User: How does this starting nanobody sit on its target, a helicase-associated domain-containing protein?

Target, possibly a single domain: MHPGQLTLLAQLGRDPVPAPGSQAGGQLPARERAFRRGLAAARFFLEREGHLDVPQRHIETLDDGDHVRLGQWLSNVRRRRSALSPQRQEALAELGL

Starting nanobody: QVQLQESGGGLVQAGGSLRLSCATSTHIGFLINVAWFRQAPGKEREFVAVLNYLENSTDYANSVKNRFTISRDNAKNTVYLQMNSLKPEDTAVYYCAATWRVKLPREPELYDNWGQGTQVTVSS

Predicted starting complex, target first:
Amino acid sequence: MHPGQLTLLAQLGRDPVPAPGSQAGGQLPARERAFRRGLAAARFFLEREGHLDVPQRHIETLDDGDHVRLGQWLSNVRRRRSALSPQRQEALAELGL
Amino acid sequence: QVQLQESGGGLVQAGGSLRLSCATSTHIGFLINVAWFRQAPGKEREFVAVLNYLENSTDYANSVKNRFTISRDNAKNTVYLQMNSLKPEDTAVYYCAATWRVKLPREPELYDNWGQGTQVTVSS
């Protein structure tokens, strides 16, 4: 049972357990982490280049050394825009997408 | 650029609680990682807590662990610092800071945007 009710906003965002991120409850699904890393990559490109006309095969390197296939990621989110949650659509709009 | 504004500071007796708020000028969804720092008179600004959005995790300075909780409300574009069991040594100006960077160091030099601060005074 995953009790879909656990005062979820604050408690899921902040696990009361002392070392939350490595255990259970507060850990993001891989797909959500990938979305957030894609947004970060787009932000870095935008701040550097002044636009988001990103080549399809472009790979962006984040400041932690991780690589994001940003061209493919942008193509995907533009295609799937209407299926994204309102919060994710707002995040894209803040980037000018 | 992100504008940050802290509020909720004040005078409280030892053992008491306060909740600080950091309002942002933009949607803080997936794009902003937010931390709290504090500075007591005559000391350098020190790390208090951070909410790491990319890993959906939190981290705290040892001196505040288990007493302070960082959280957020995306609908209100606000990050909170709940401070319980306050001690006189928690007296400081508290700042929120934000960065677009994915590497979240505890050093203030690596945060891009800062609020003006809010005073917390804990009397004994």

Expert: All structures and binding effects here are computed by a model, not measured. Numbering runs sequentially along each chain, without an antibody scheme.

In CDR1, His27 rests on target Glu94, and Phe30 lies against the target's helical Phe35, Leu39, Gln87 and Arg88. In CDR2, Leu54 leans on target Arg36 and Arg37, Glu55 pairs with that Arg37, and Asn56 reaches a target loop at Gly26 and Leu28. In CDR3, Trp100 covers target Arg43 and Glu47, while Val102 and Lys103 make backbone hydrogen bonds to target Asp63.

User: What does Leu54Phe + Val102Gln do to the binder?

Expert: The variant ranks lower and cannot be placed reliably. Phenylalanine may be too bulky beside the target arginines, or glutamine may lose valine's fit against target Leu62, Asp63 and Asp64.

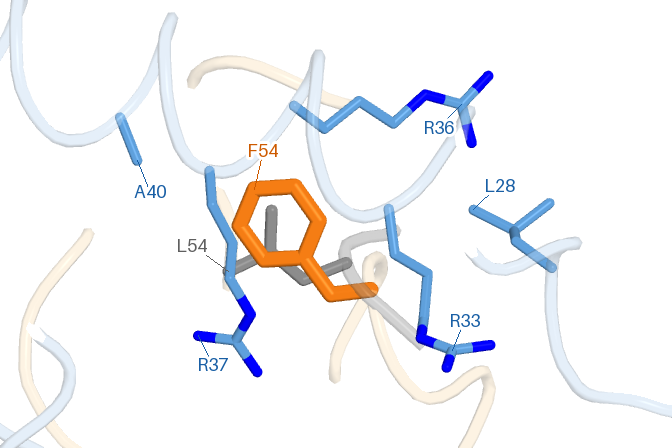
Leu54Phe near target Arg33, Arg36 and Arg37, with the old side chain gray, the new one orange and target residues blue. Throughout, dashed lines are the polar contacts of just the one model drawn; a bond that most other predictions lack is treated as absent in the text.

User: And Phe30Glu + Trp100Arg?

Expert: The modelled interface deteriorates, leaving no dependable pose. Both swaps replace a packed aromatic ring with a charge, plausibly a poor match for target Leu39 and Arg43 respectively, though their effects cannot be separated.

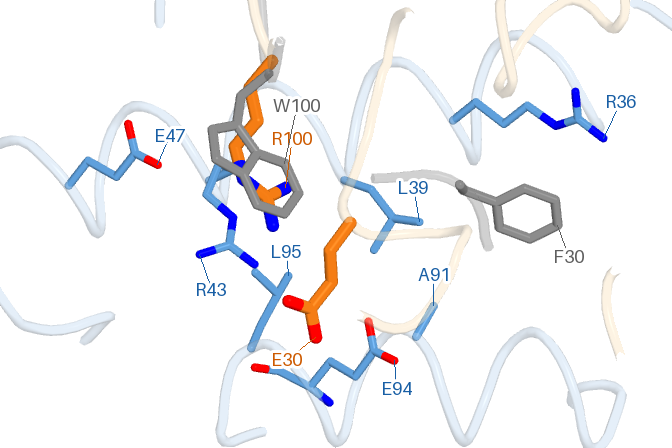
Phe30Glu + Trp100Arg laid onto the earlier pose, near target Leu39, Arg43 and Glu47.

User: What about Lys103Arg?

Expert: It ranks about the same, so the parent sequence stays. The pose shifts, but the hydrogen bond to target Asp63 survives, probably because it uses backbone that either residue supplies.

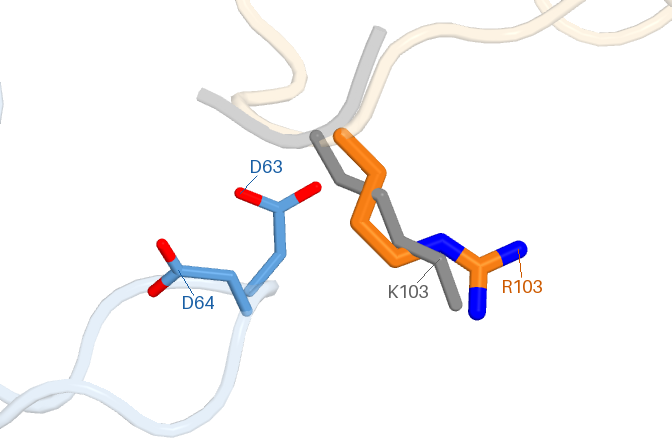
Lys103Arg beside target Asp63 and Asp64.

User: How does Arg101Glu in CDR3 fare?

Expert: It is a poorer predicted binder, with uncertain placement. Arg101 only grazes target Phe44 and Asp63, but a glutamate there could repel the aspartate.

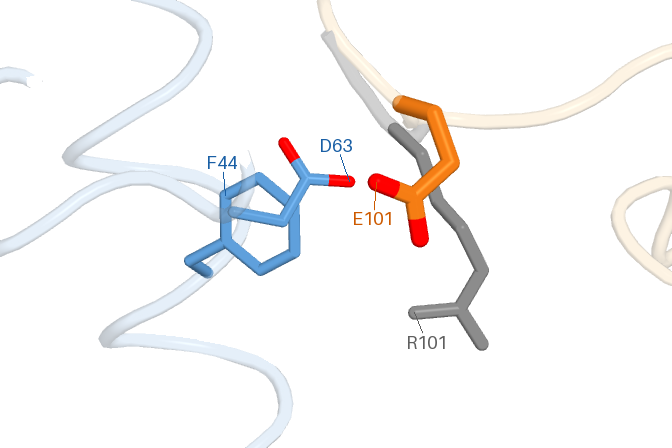
Arg101Glu laid onto the earlier pose, near target Phe44 and Asp63.

User: What happens with Ile28Thr in CDR1?

Expert: The modelled interface improves, and this becomes the parent sequence. Isoleucine has no lasting contact, whereas the smaller, polar threonine settles against target Glu90. The binder also repositions: its Leu31 backbone bonds to target Arg36, while its Tyr53 side chain and Leu54 backbone engage target Leu28. The benefit may therefore extend well beyond the swapped residue.

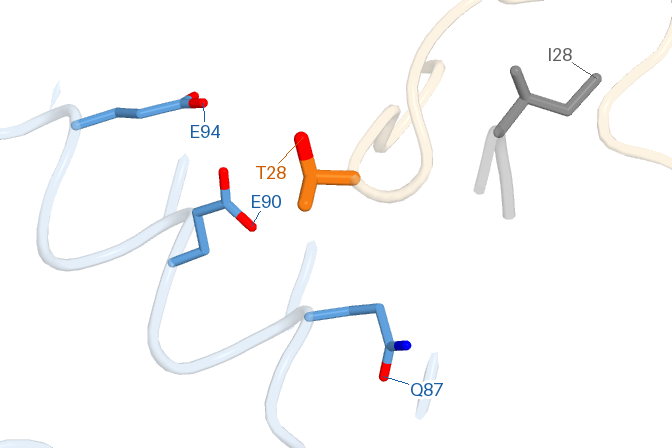
Ile28Thr near target Gln87, Glu90 and Glu94, with the old binder laid onto the new pose.

User: And Tyr53Leu + Arg101Trp?

Expert: This variant ranks higher, and both swaps carry forward. In CDR2, leucine only brushes target Leu28 and Arg36, where tyrosine lies closely. Binder position 101 trades the parent's salt bridge to target Glu47 for packing against target Phe44 and Asp63. Aromatic contact is a plausible benefit, but neither swap is isolated.

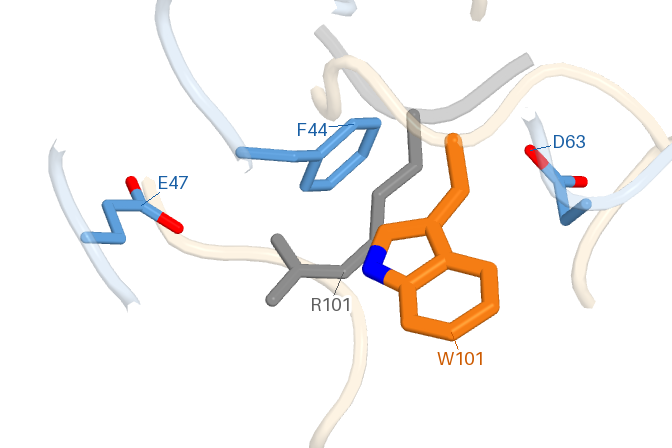
Arg101Trp with target Phe44, Glu47 and Asp63.

User: What does Val102Ala do?

Expert: It is predicted to destabilize the complex greatly. Alanine keeps the backbone bond to target Asp63 and contact with Asp64, but loses valine's packing against target Leu62 and Asp63. The pose moves, and binder Glu55 loses its salt bridge to target Arg33, which may add to the cost.

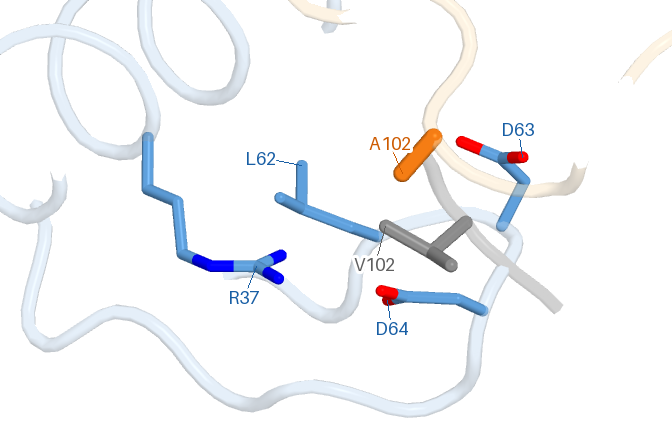
Val102Ala with target Leu62, Asp63 and Asp64.

User: How about Thr28Arg + Asp112Gly?

Expert: It ranks lower. Arginine touches target Glu94, as threonine does in the current parent. In CDR3, glycine removes a salt bridge to target Arg43, but also a like-charge approach to target Glu47. With the pose shifting too, the cause is unclear.

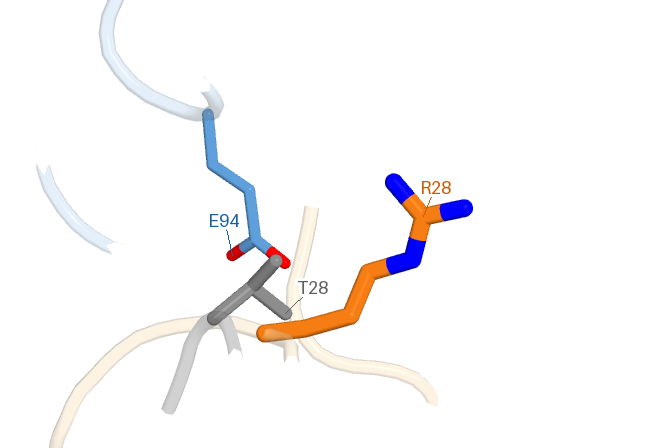
Thr28Arg near target Glu94, with the old binder laid onto the new pose.

User: And Asn113Asp, also in CDR3?

Expert: The modelled interface deteriorates sharply, and no reliable pose emerges. Asn113 only skims target Arg43, which an aspartate might even attract, so the contacts do not explain this.

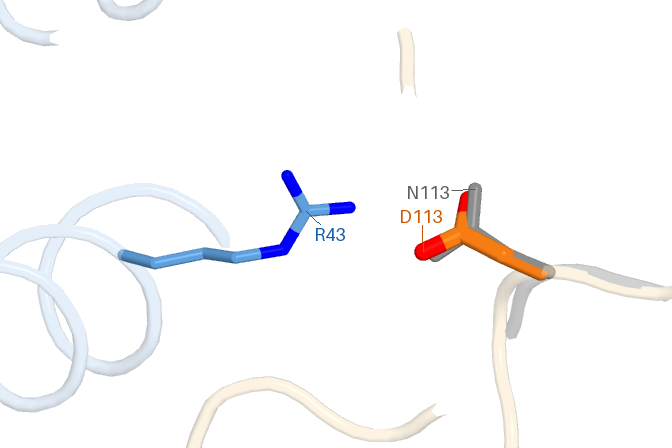
Asn113Asp laid onto the earlier pose, beside target Arg43.

User: What comes of Phe30His + Leu54Asn?

Expert: This is a much poorer predicted binder, without a settled placement. The parent's Phe30 spans a broad target patch including Phe35, Leu39 and Ala91, and its Leu54 lies along target Arg33, Arg36 and Arg37. More polar replacements probably weaken one or both fits.

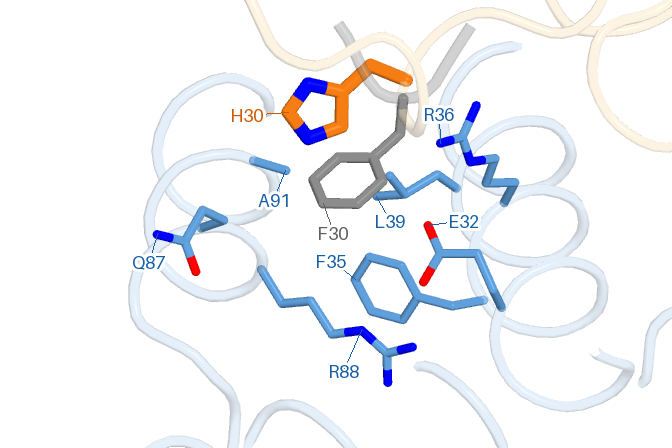
Phe30His laid onto the earlier pose, among target Phe35, Leu39, Arg88 and Ala91.

User: And Phe30Ile + Asn113Lys?

Expert: The variant ranks lower. Isoleucine reaches only target Leu39 and Glu94, and lysine finds no steady partner. The shifted pose brings binder Trp100 onto target Glu47, but that apparently cannot offset the losses.

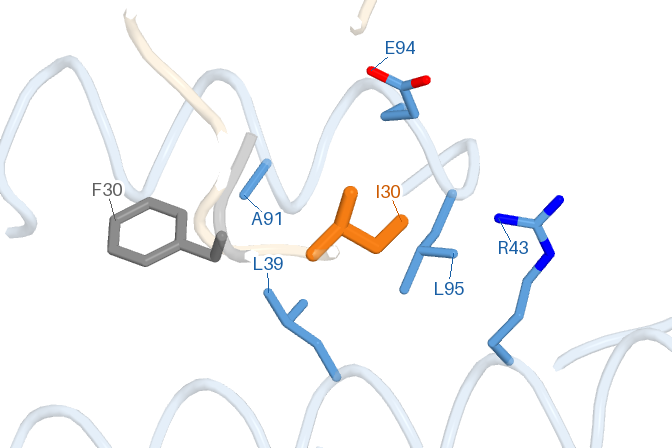
Phe30Ile near target Leu39, Ala91 and Glu94, with the old binder laid onto the new pose.

User: What about Leu54Gln?

Expert: It ranks far lower, and its pose is unresolved. Glutamine could in principle keep leucine's backbone bond to target Leu28, which points to the side chain. The target arginines have long hydrocarbon stems that likely suit a nonpolar neighbour despite their charged tips.

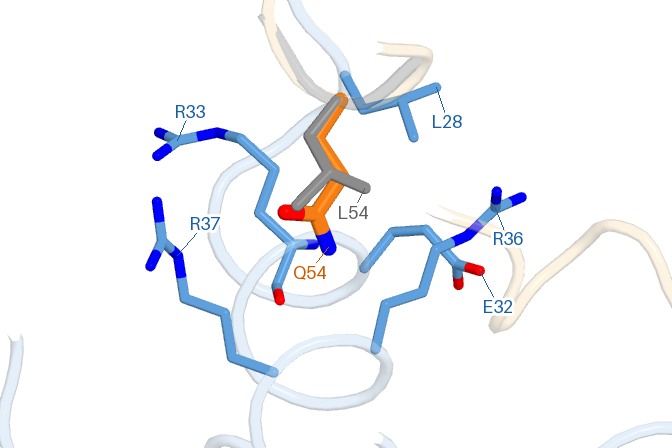
Leu54Gln laid onto the earlier pose, near target Leu28, Arg33, Arg36 and Arg37.

User: How does Leu31Phe + Glu55Gln do?

Expert: The pair is predicted to destabilize the complex severely, with no trustworthy pose. The parent's Leu31 bonds through its backbone to target Arg36. Its Glu55 hydrogen-bonds to target Gln27 and forms salt bridges with target Arg33 and Arg37, bridges that neutral glutamine cannot make.

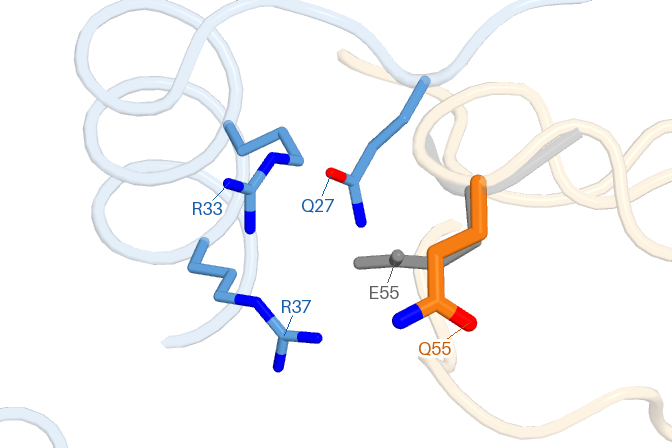
Glu55Gln laid onto the earlier pose, near target Gln27, Arg33 and Arg37.

User: And Leu31Phe alone?

Expert: It is a better predicted binder and becomes the parent sequence. This CDR1 residue keeps the same backbone bond to target Arg36, so the contacts leave the gain unexplained. The result does implicate Glu55Gln in the previous variant's decline.

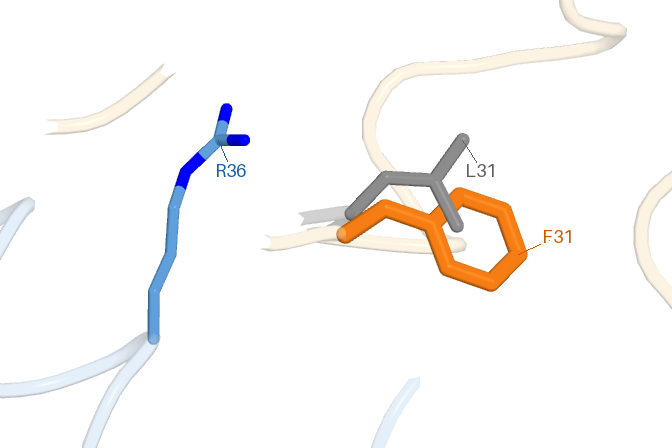
Leu31Phe beside target Arg36.

User: What does Trp101Tyr change?

Expert: The ranking is essentially unchanged, and tryptophan stays. Tyrosine lies against the same target residues, Phe44 and Asp63, suggesting that either ring serves.

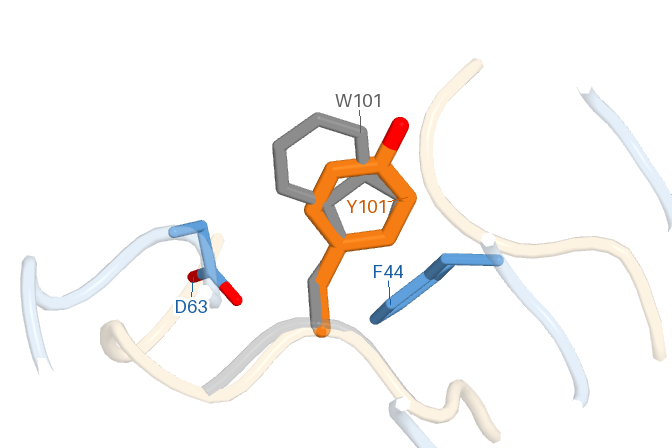
Trp101Tyr with target Phe44 and Asp63.

User: What about Phe31Glu + Ile32Val?

Expert: The modelled interface deteriorates badly, and the binder's position becomes uncertain. In the parent, both residues meet target Arg36, Phe31 by its backbone and Ile32 by packing. Adding charge may disturb CDR1, or the shorter valine may loosen the fit.

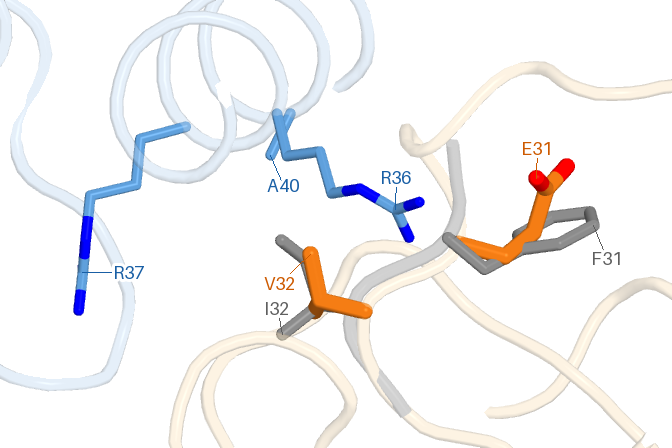
Phe31Glu + Ile32Val laid onto the earlier pose, near target Arg36, Arg37 and Ala40.

User: And Phe30Val?

Expert: It ranks far lower. Of the broad target patch under the ring, valine retains only Ala91, and binder Phe31 loses its bond to target Arg36. Hydrophobicity alone seems insufficient without phenylalanine's size and shape.

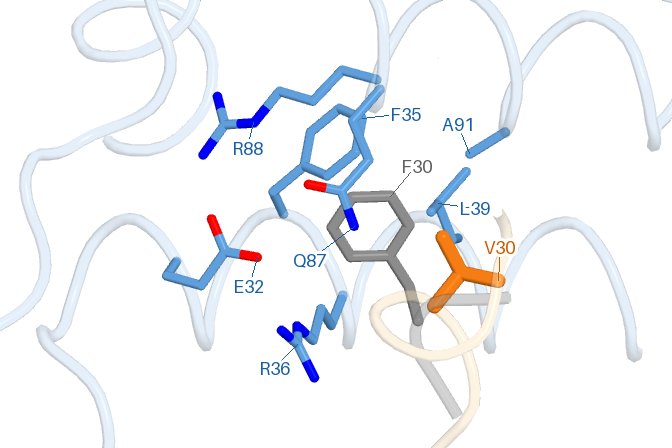
Phe30Val among target Phe35, Arg36, Leu39 and Ala91.

User: How does Val102Ala + Asp112Pro fare?

Expert: It is predicted to stabilize the complex, and both swaps are kept. Alanine again holds target Asp63 by its backbone and touches Asp64. Proline has no steady contact, giving up both the bridge to target Arg43 and the like-charge approach to target Glu47. The pose shifts, and binder Leu54 gains packing against target Leu28.

Since Val102Ala alone ranks far lower in an earlier parent, context matters. Proline may reshape CDR3 or relieve repulsion, but it is never tested alone, and binder Phe31 is now present too.

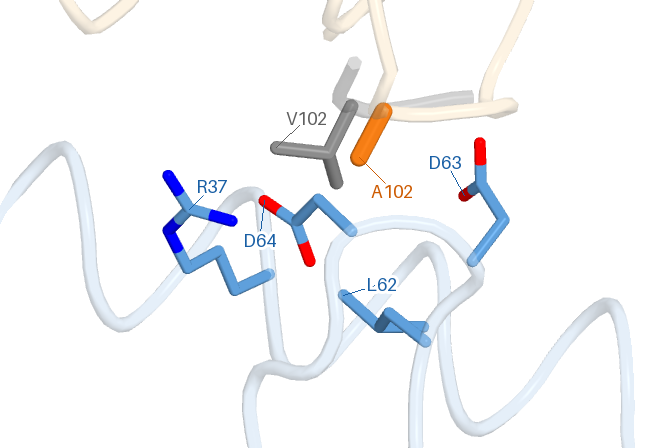
Val102Ala with target Arg37, Leu62, Asp63 and Asp64.

User: What about Ala102His?

Expert: It is a much poorer predicted binder. Histidine adds a hydrogen bond to target Asp64, and binder Phe30 gains target Glu32 as the pose moves. However, binder Leu54 loses its backbone bond and packing with target Leu28, and binder Trp100 leaves target Phe44. The larger side chain seems to gain a local bond at the expense of the wider fit.

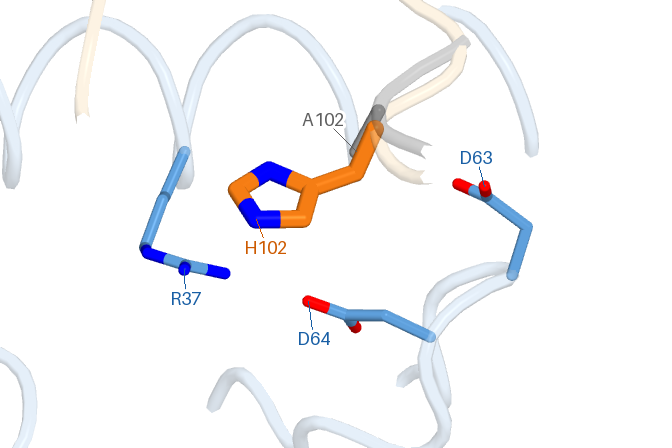
Ala102His with target Arg37, Asp63 and Asp64.

User: Which design ranks highest overall?

Expert: The one carrying Ile28Thr + Leu31Phe + Tyr53Leu + Arg101Trp + Val102Ala + Asp112Pro. It ranks far above the start, with a confidently predicted interface.

Final nanobody: QVQLQESGGGLVQAGGSLRLSCATSTHTGFFINVAWFRQAPGKEREFVAVLNLLENSTDYANSVKNRFTISRDNAKNTVYLQMNSLKPEDTAVYYCAATWWAKLPREPELYPNWGQGTQVTVSS

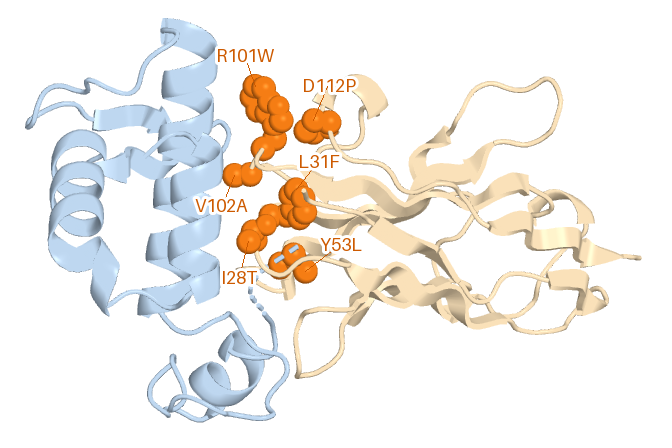
The whole final complex, with the target pale blue, the binder pale orange and side chains differing from the start as orange spheres.

User: So what does this target want from a binder?

Expert: In CDR1, the predictions favor Phe30 across the target helices around Phe35, Leu39 and Ala91, supported by a small polar Thr28 and an aromatic Phe31. In CDR2, they favor nonpolar Leu54 along the target's arginine stems and negatively charged Glu55 facing target Arg33 and Arg37. In CDR3, they favor Trp100 and an aromatic residue at 101 against target Phe44, with the backbone at 102 and 103 bonding to target Asp63. Alanine at binder position 102 is favored only in the design that also has Pro112.

They disfavor smaller or polar residues at binder position 30, polar ones at 54, losing the charge at 55, acidic residues at 101 or 113, and a bulky histidine at 102.